Mutations in a minibinder for UPF0398 protein lhv_1265

The starting design is a helical minibinder of 93 residues that rests its third and fourth helices against UPF0398 protein lhv_1265 from Lactobacillus helveticus. Every structure and binding effect described here is computed, not measured.

Target sequence: MQRLWVTGYRSYELNVFGDKDPKIIIIKYALKNYFKGLLENDQLDWIITGANLGVEQWTAEVGLELGQKYPLRTSIMIPYEKFADRWNENNQTKFLNLKERVDFFASTSNLPYQNPVQLRNYQNFMLQHTDRALMVYDTEHPGKSKYDYNLIQKYQKAEEYPLDLIDFYDLQDVAEEYQEAHQRNYFSE

Starting binder sequence: LKLQAFKEIEKLREELKQNKFKNSKEMLEYAKKFLEEKGKIAGDEKELYKQMVSVVSALIDKAFEVENPEDVISVLEEIAMDYKDFKEYDESQ

Backbone model:
Amino acid sequence: MQRLWVTGYRSYELNVFGDKDPKIIIIKYALKNYFKGLLENDQLDWIITGANLGVEQWTAEVGLELGQKYPLRTSIMIPYEKFADRWNENNQTKFLNLKERVDFFASTSNLPYQNPVQLRNYQNFMLQHTDRALMVYDTEHPGKSKYDYNLIQKYQKAEEYPLDLIDFYDLQDVAEEYQEAHQRNYFSE
Amino acid sequence: LKLQAFKEIEKLREELKQNKFKNSKEMLEYAKKFLEEKGKIAGDEKELYKQMVSVVSALIDKAFEVENPEDVISVLEEIAMDYKDFKEYDESQ
């Protein structure tokens, strides 16, 4: 049983403000390629992610898409109840749509937000219930997921826990790959 | 405890509704100026305002993609919520 924790930038950290931003297409393509590589070697059974707008929600979307063709299951974990209650209506709708569709959804705390212990308990839960992690993250451009990155590095000092990064150089390479592949599609019919 | 920024974001929401802008760029420039001025007196919240200004600056480069003020306000609220959560995280260590 191989369980992958996936996290990374929030949408706003990538300057992604609408659903048609081409950065979403490229990031999802990068994620899909990574997951397919593991799936084709029977090295991925579960994707486990959070519910933040950005990499986490895009991960859940990719996982659900791949789950139609591969024996892949997708989980969303949240750190406290009522996680999206303060979000605007459109974003709450996106959250609820994913919650309904994922193979597993749960909160690590049975209370709404009260204090940061709930966030630390979430992070420890994610580490202890996964075998490795993938982050869409660039260490030269820290974002809010730096707290996850730093905790994983600390965990790696005591435990064998592989971490892969898709950074901005990797995303640029993926963007070039995507463009070339779809230019060929236009010529071949 | 609520950040003062949440109150300022609500004030900005009302000002964006009350003003008539020629286009999205004028609206975003107004929001940027508002946040820059509030950031000067933000005290402990100054870094939050720097991030909000940075995001609005990026939106200005895409002004033709922003259809209404609520899109801007929603993003600012998201940034402020993240800031609050992780400020409390840092202070608890």

Binder helix 3 covers a target loop carrying Asn15 and Phe17. Helix 4 makes most of the other contacts: its Asp82 pairs with target Arg10 and hydrogen-bonds to target Tyr12, while its Tyr89 lies among the target's helical residues Leu119, Arg120, Gln123 and Tyr147. Each mutant is built on and compared with the current lead, initially this design. Residues are the binder's unless marked as the target's.

1. What do Asp82Glu, Glu88Phe and Ser92Gln do together in helix 4? Predicted binding is far weaker, and the starting design stays. Besides the Asp82 contacts, the mutations put at risk hydrogen bonds from Glu88 to target Tyr113 and from Ser92 to target Arg120. Such bonds depend on reach and direction, but the mutant cannot be placed reliably, so the cause is unresolved.

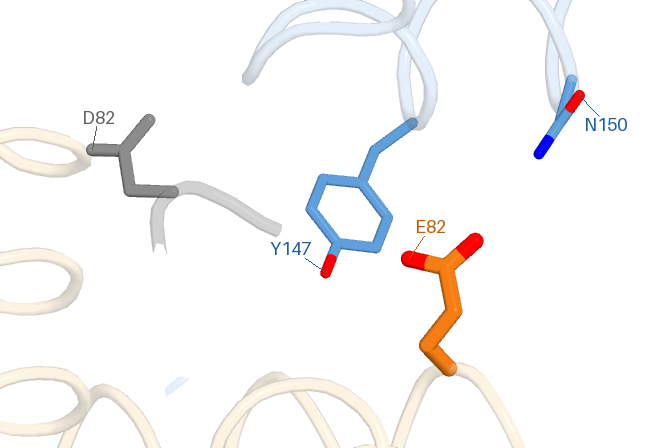
Asp82Glu near target Tyr147 and Asn150, with the old binder laid onto the new pose, the old side chain gray, the new one orange and target residues blue. Only one of the repeated predictions is pictured each time, with dashes for its possible hydrogen bonds; the text goes by what most predictions agree on, which may be fewer bonds.

2. How does the binder fare with Gln51Leu and Ala58Leu in helix 3, plus Glu78Trp in helix 4? The set is expected to hurt badly and is dropped. Originally, Gln51 grazes target Tyr12 and Lys144, Ala58 meets target Asn15, and Glu78 lies against target Tyr12. Added hydrophobic bulk may fit poorly, though the new pose is too uncertain to tell.

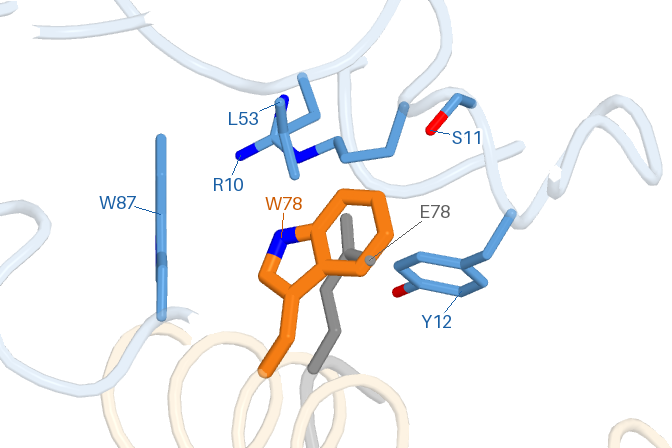
Glu78Trp with target Arg10, Tyr12, Leu53 and Trp87.

3. What about Gln51Glu alone? This mutant is predicted to bind more weakly and is not kept. The new negative charge forms a salt bridge with target Lys144, but Asp82 stops touching that lysine and Val55 leaves target Phe17, which Val66 and Val72 now reach. The bridge may not repay the rearrangement around it.

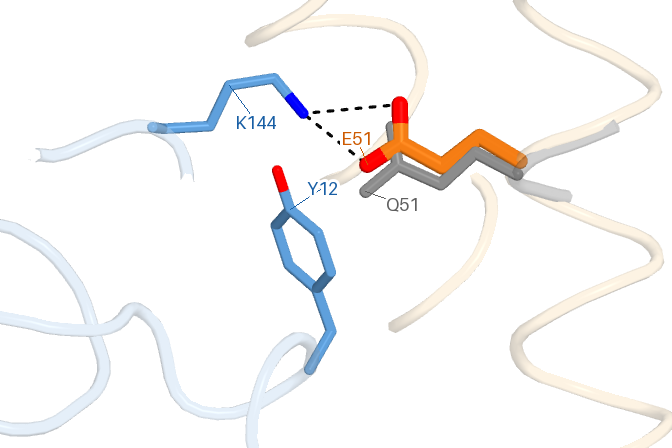
Gln51Glu with target Tyr12 and Lys144.

4. And Glu78Trp by itself? Predicted binding is much weaker, so the current lead stands. The glutamate rests on target Tyr12, whereas the tryptophan mutant has no dependable pose from which to read contacts. On this background the mutation is enough for a large loss, though that does not clear its companions in mutant 2.

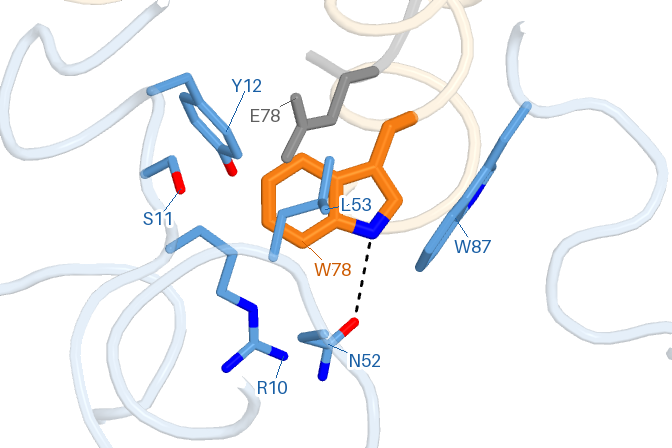
Glu78Trp among target Arg10, Tyr12, Asn52, Leu53 and Trp87.

5. What follows from Asp90Glu and Ser92Glu at the end of helix 4? The pair is expected to hurt and is set aside. Glu90 preserves the hydrogen bond to target Tyr147. Glu92 still touches target Pro116 but lacks the serine's hydrogen bond to target Arg120. That loss may outweigh a new salt bridge between Asp85 and target Arg86, although neither mutation is tested alone.

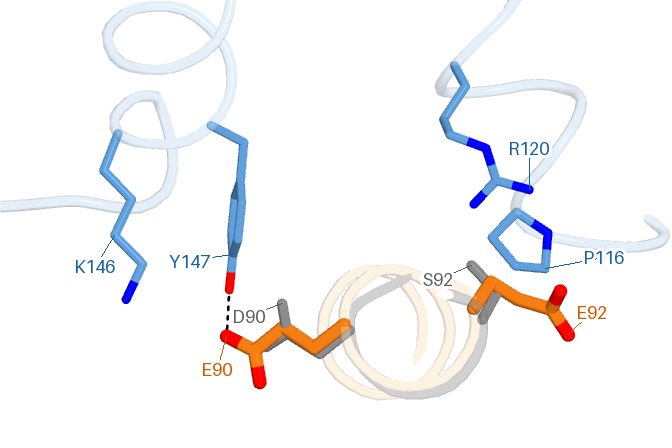
Ser92Glu and Asp90Glu with target Pro116, Arg120, Lys146 and Tyr147.

6. What happens when Gln51Glu is joined by Phe64Val in a loop and Glu77Asn in helix 4? Predicted binding is stronger, and this mutant becomes the current lead. Glu51 again bridges to target Lys144. Val64 brushes target Phe17 and Asn77 lies against target Arg86, where their predecessors make no steady contact. Elsewhere, Asp71 and Asp85 gain hydrogen bonds to target Asn88 and Tyr80, respectively. Since Gln51Glu alone is unfavorable, the gain presumably needs one or both of its partners.

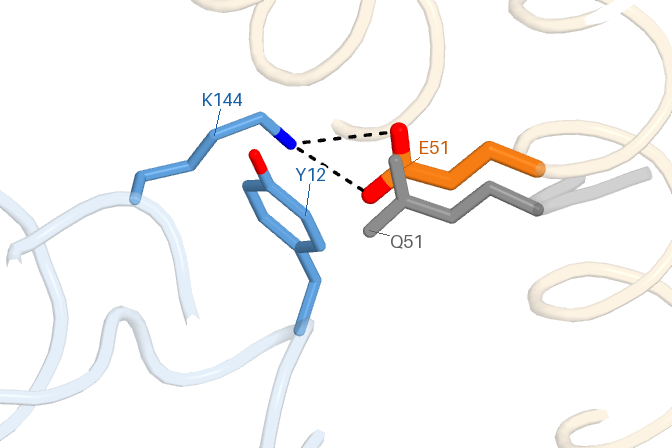
Gln51Glu beside target Tyr12 and Lys144.

7. How does a larger ring, Tyr89Trp, suit helix 4? It is expected to hurt, so tyrosine stays. Tryptophan still contacts target Leu119, Arg120, Gln123 and Tyr147, but the hydrogen bond to that glutamine disappears, and Ser92 loses target Pro116. The site seems to prefer tyrosine's combination of a smaller ring and a hydroxyl.

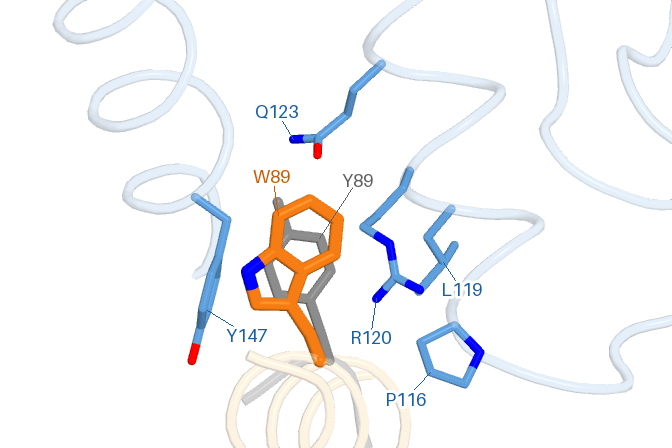
Tyr89Trp with target Leu119, Arg120, Gln123 and Tyr147.

8. What is the effect of Ala58Thr, Phe86Val in helix 4 and Gln93Glu at the chain's end? The mutant is predicted to bind far more weakly and goes no further. Thr58 adds a contact with target Phe17, Val86 still meets target Lys144 and Tyr147, and Glu93 keeps little of the glutamine's contact with target Arg120. Tyr89 also loses target Leu119. Removing the broad ring at 86 may loosen this end of the helix, but the three effects cannot be separated.

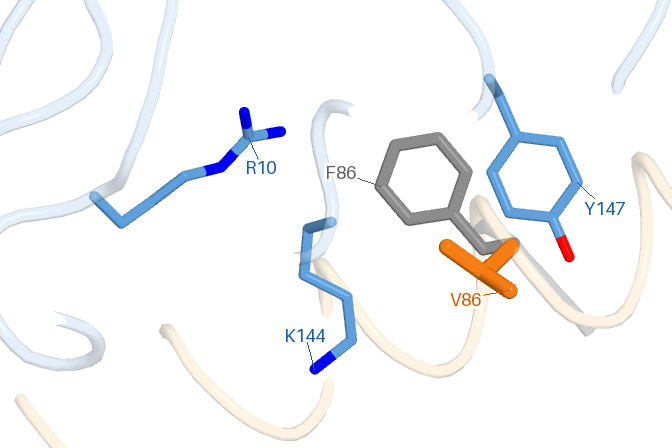
Phe86Val with target Arg10, Lys144 and Tyr147.

9. Does Leu59Met in helix 3 make a difference? It is expected to help slightly and joins the current lead. Like leucine, methionine sits against target Phe17. Val55 now reaches target Tyr12, while Gln93 eases away from target Arg120. A flexible, unbranched side chain may let helix 3 settle a little better.

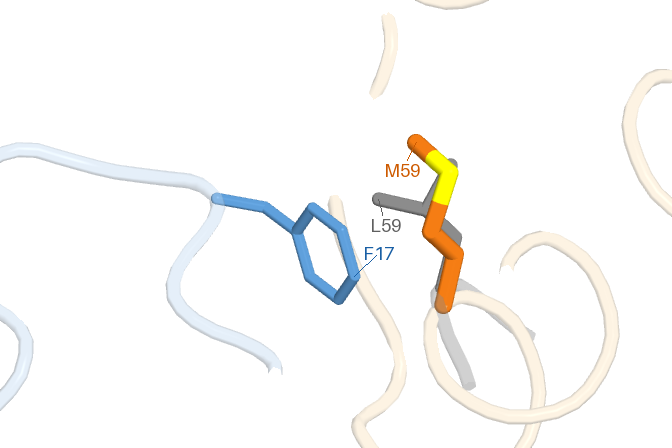
Leu59Met with target Phe17.

10. What comes of Phe6Gln in helix 1 with Asp82Glu and Ser92Val? Predicted binding is far weaker, and none is retained. In the current lead, Phe6 touches target Arg86, Asp82 bonds to target Arg10 and Tyr12, and Ser92 bonds to target Arg120. The mutant's placement is unreliable. As mutant 1 also alters 82 and 92, their short polar side chains may matter, though neither is isolated.

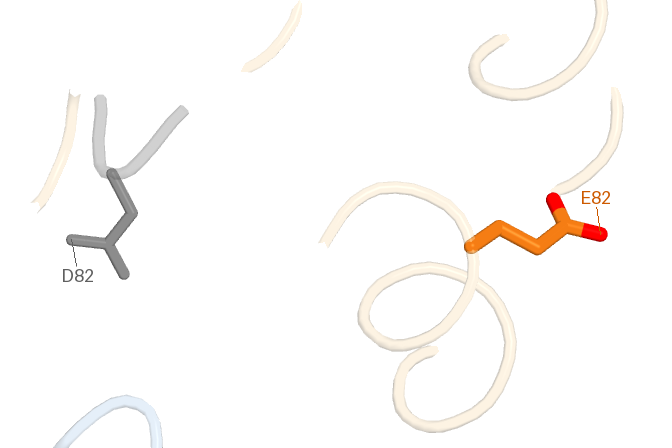
Asp82Glu with the old binder laid onto the new pose and no target residue near enough to draw.

11. How does Glu78Trp behave on the current lead? Predicted binding is about the same, and glutamate stays. Tryptophan keeps the contacts with target Tyr12 and Leu53 and adds target Arg10, while Phe6 loses target Arg86 and Val55 loses target Tyr12. Gains and losses may cancel. The contrast with mutant 4 shows that a mutation's predicted effect can depend on the rest of the binder.

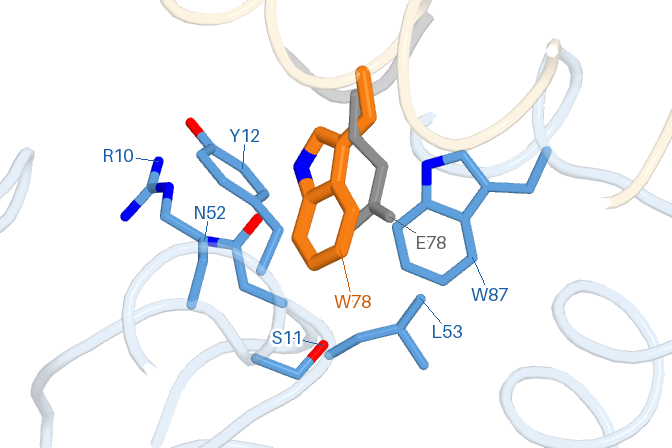
Glu78Trp beside target Arg10, Tyr12, Leu53 and Trp87.

12. What do Asn77Glu, Tyr89His and Gln93Glu bring? Together they are expected to hurt greatly, and they are discarded. Glu77 turns a simple contact with target Arg86 into a salt bridge, and residue 93 remains marginal. His89, however, holds only target Tyr147, giving up target Leu119, Arg120 and Gln123. The smaller, more polar ring is a plausible cause, though it is not tested alone.

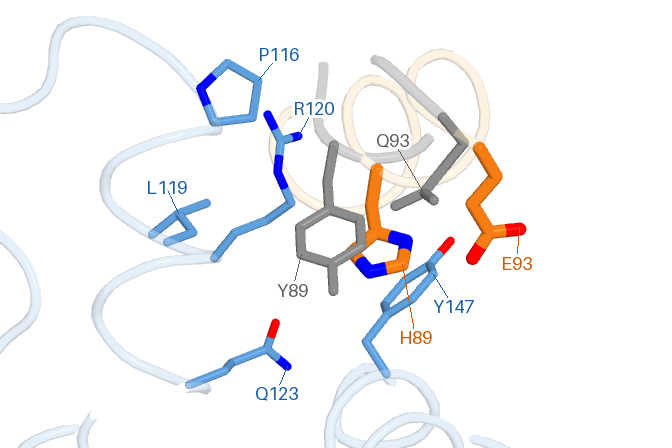
Tyr89His and Gln93Glu with target Leu119, Arg120, Gln123 and Tyr147.

13. What if helix 4 carries both Ile79Trp and Tyr89Trp? This mutant is predicted to bind much more weakly, leaving the current lead in place. Ile79 normally rests on target Tyr12 and Tyr89 bonds to target Gln123; no trustworthy pose shows what replaces these contacts. The loss is larger than for Tyr89Trp alone on an earlier lead, hinting that bulk at 79 adds a penalty.

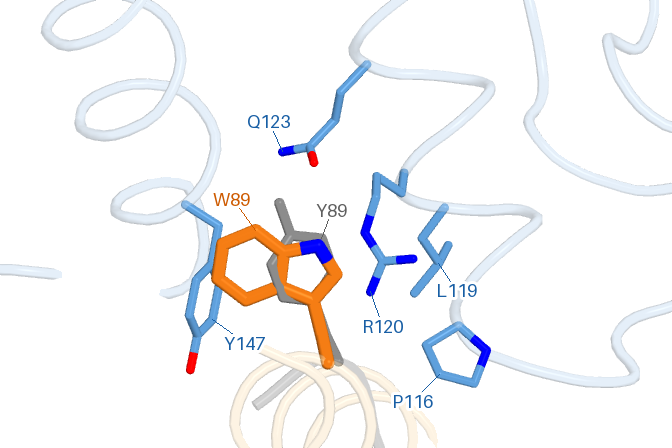
Tyr89Trp among target Pro116, Leu119, Arg120, Gln123 and Tyr147.

14. Where do Lys2Asp near the chain's start, Ala58Thr and Lys84Phe in helix 4 leave the design? Predicted binding is essentially unchanged, and the set is not adopted. Residue 2 makes no steady contact either way. Thr58 keeps target Asn15 but loses target Phe17, and Lys62 loses its salt bridge to target Asp21. Residue 84, which only grazed target Tyr113, gains a backbone hydrogen bond with it, perhaps compensating. Threonine at 58 thus seems tolerable, at least in this company.

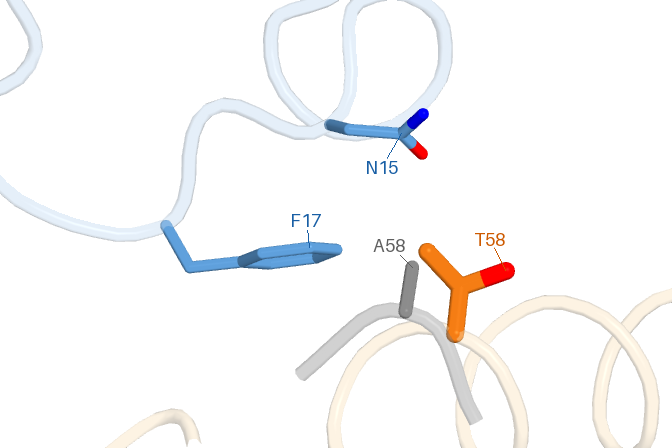
Ala58Thr with target Asn15 and Phe17.

15. How do Phe6Tyr, Ala58Trp and Asn77Glu fare together? They are expected to hurt severely and are left behind. Tyr6 loses target Arg86, and Glu77 only skims it. Trp58 touches target Asn15 and Phe17 as alanine does, but nearby Lys62 loses its bonds to target Asp21 and the backbone of target Asn15. Crowding at 58, poorer contact with the arginine, or both may be responsible.

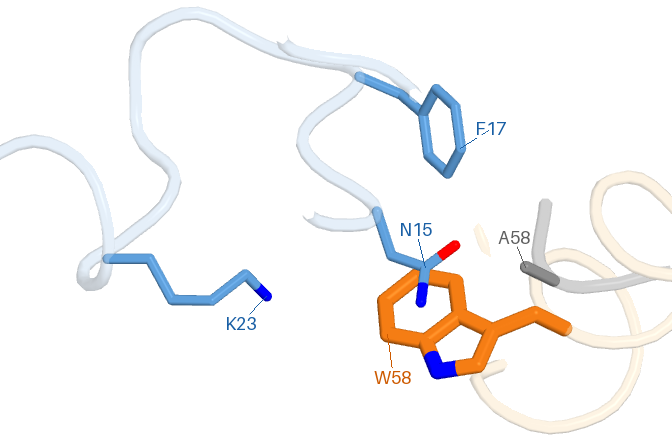
Ala58Trp with target Asn15, Phe17 and Lys23.

16. What does Met59Trp do on its own? Predicted binding is weaker, so methionine remains. Tryptophan still meets target Phe17, and Val66 and Asp71 join it there, but Val55 and Ala58 lose that ring, and Val55 also leaves target Tyr12. Rigid bulk may displace helix 3 in a way that leucine and methionine do not.

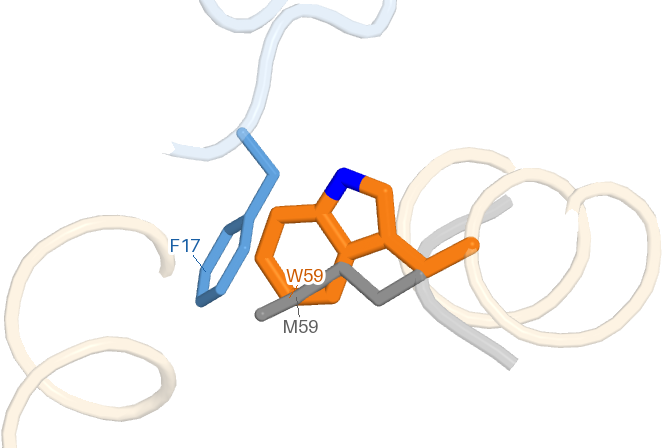
Met59Trp with target Phe17.

17. What about Val55Trp in helix 3 with Asn77Asp? The mutant is predicted to bind slightly more tightly and becomes the current lead. Trp55 offers a broader surface to target Tyr12 and Phe17, which valine also touches, and Asp77 converts the contact with target Arg86 into a salt bridge. Val66 and Asp71 gain target Phe17 as Ala58 loses it. Aromatic packing and charge pairing could each contribute, but their shares are unknown.

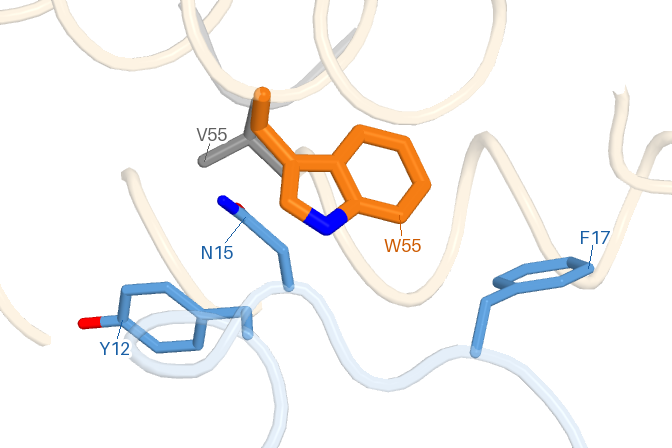
Val55Trp with target Tyr12, Asn15 and Phe17.

Mutant 17 is the best design overall. It differs from the start by Gln51Glu, Val55Trp, Leu59Met, Phe64Val and Glu77Asp, and is predicted to bind far more tightly, with a confidently modelled interface.

Final binder sequence: LKLQAFKEIEKLREELKQNKFKNSKEMLEYAKKFLEEKGKIAGDEKELYKEMVSWVSAMIDKAVEVENPEDVISVLDEIAMDYKDFKEYDESQ

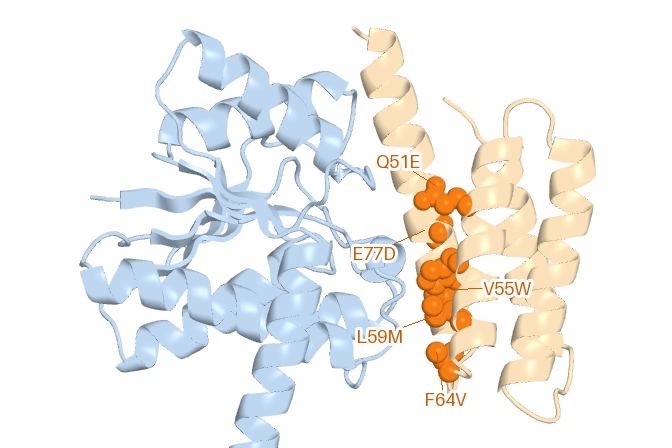
The whole final complex, with the target pale blue, the binder pale orange and side chains that differ from the start as orange spheres.

What does this target want from a binder? The predictions favor hydrophobic cover for its Tyr12 and Phe17. Trp55 spans both, Val75 and Ile79 meet the tyrosine, and Met59, Val64 and Val66 gather around the phenylalanine. The favored design also sets acids against the target's basic residues: Glu51 at target Lys144, Asp77 at target Arg86 and Asp82 at target Arg10. Toward the end of helix 4, the predictions prefer tyrosine at 89, which both packs and hydrogen-bonds. They also support keeping aromatic Phe86 and polar Glu88, Asp90 and Ser92, although these, like Asp82, are changed only in combinations.

The predictions disfavor tryptophan at 59 or 89, and combinations that put great bulk at 58 or 79, shrink the side chain at 86 or 89, or lengthen Asp82 and replace Ser92. Tryptophan at 78 is neutral at best. A new salt bridge does not by itself ensure stronger predicted binding, so each is best judged together with the packing and hydrogen bonds that change around it.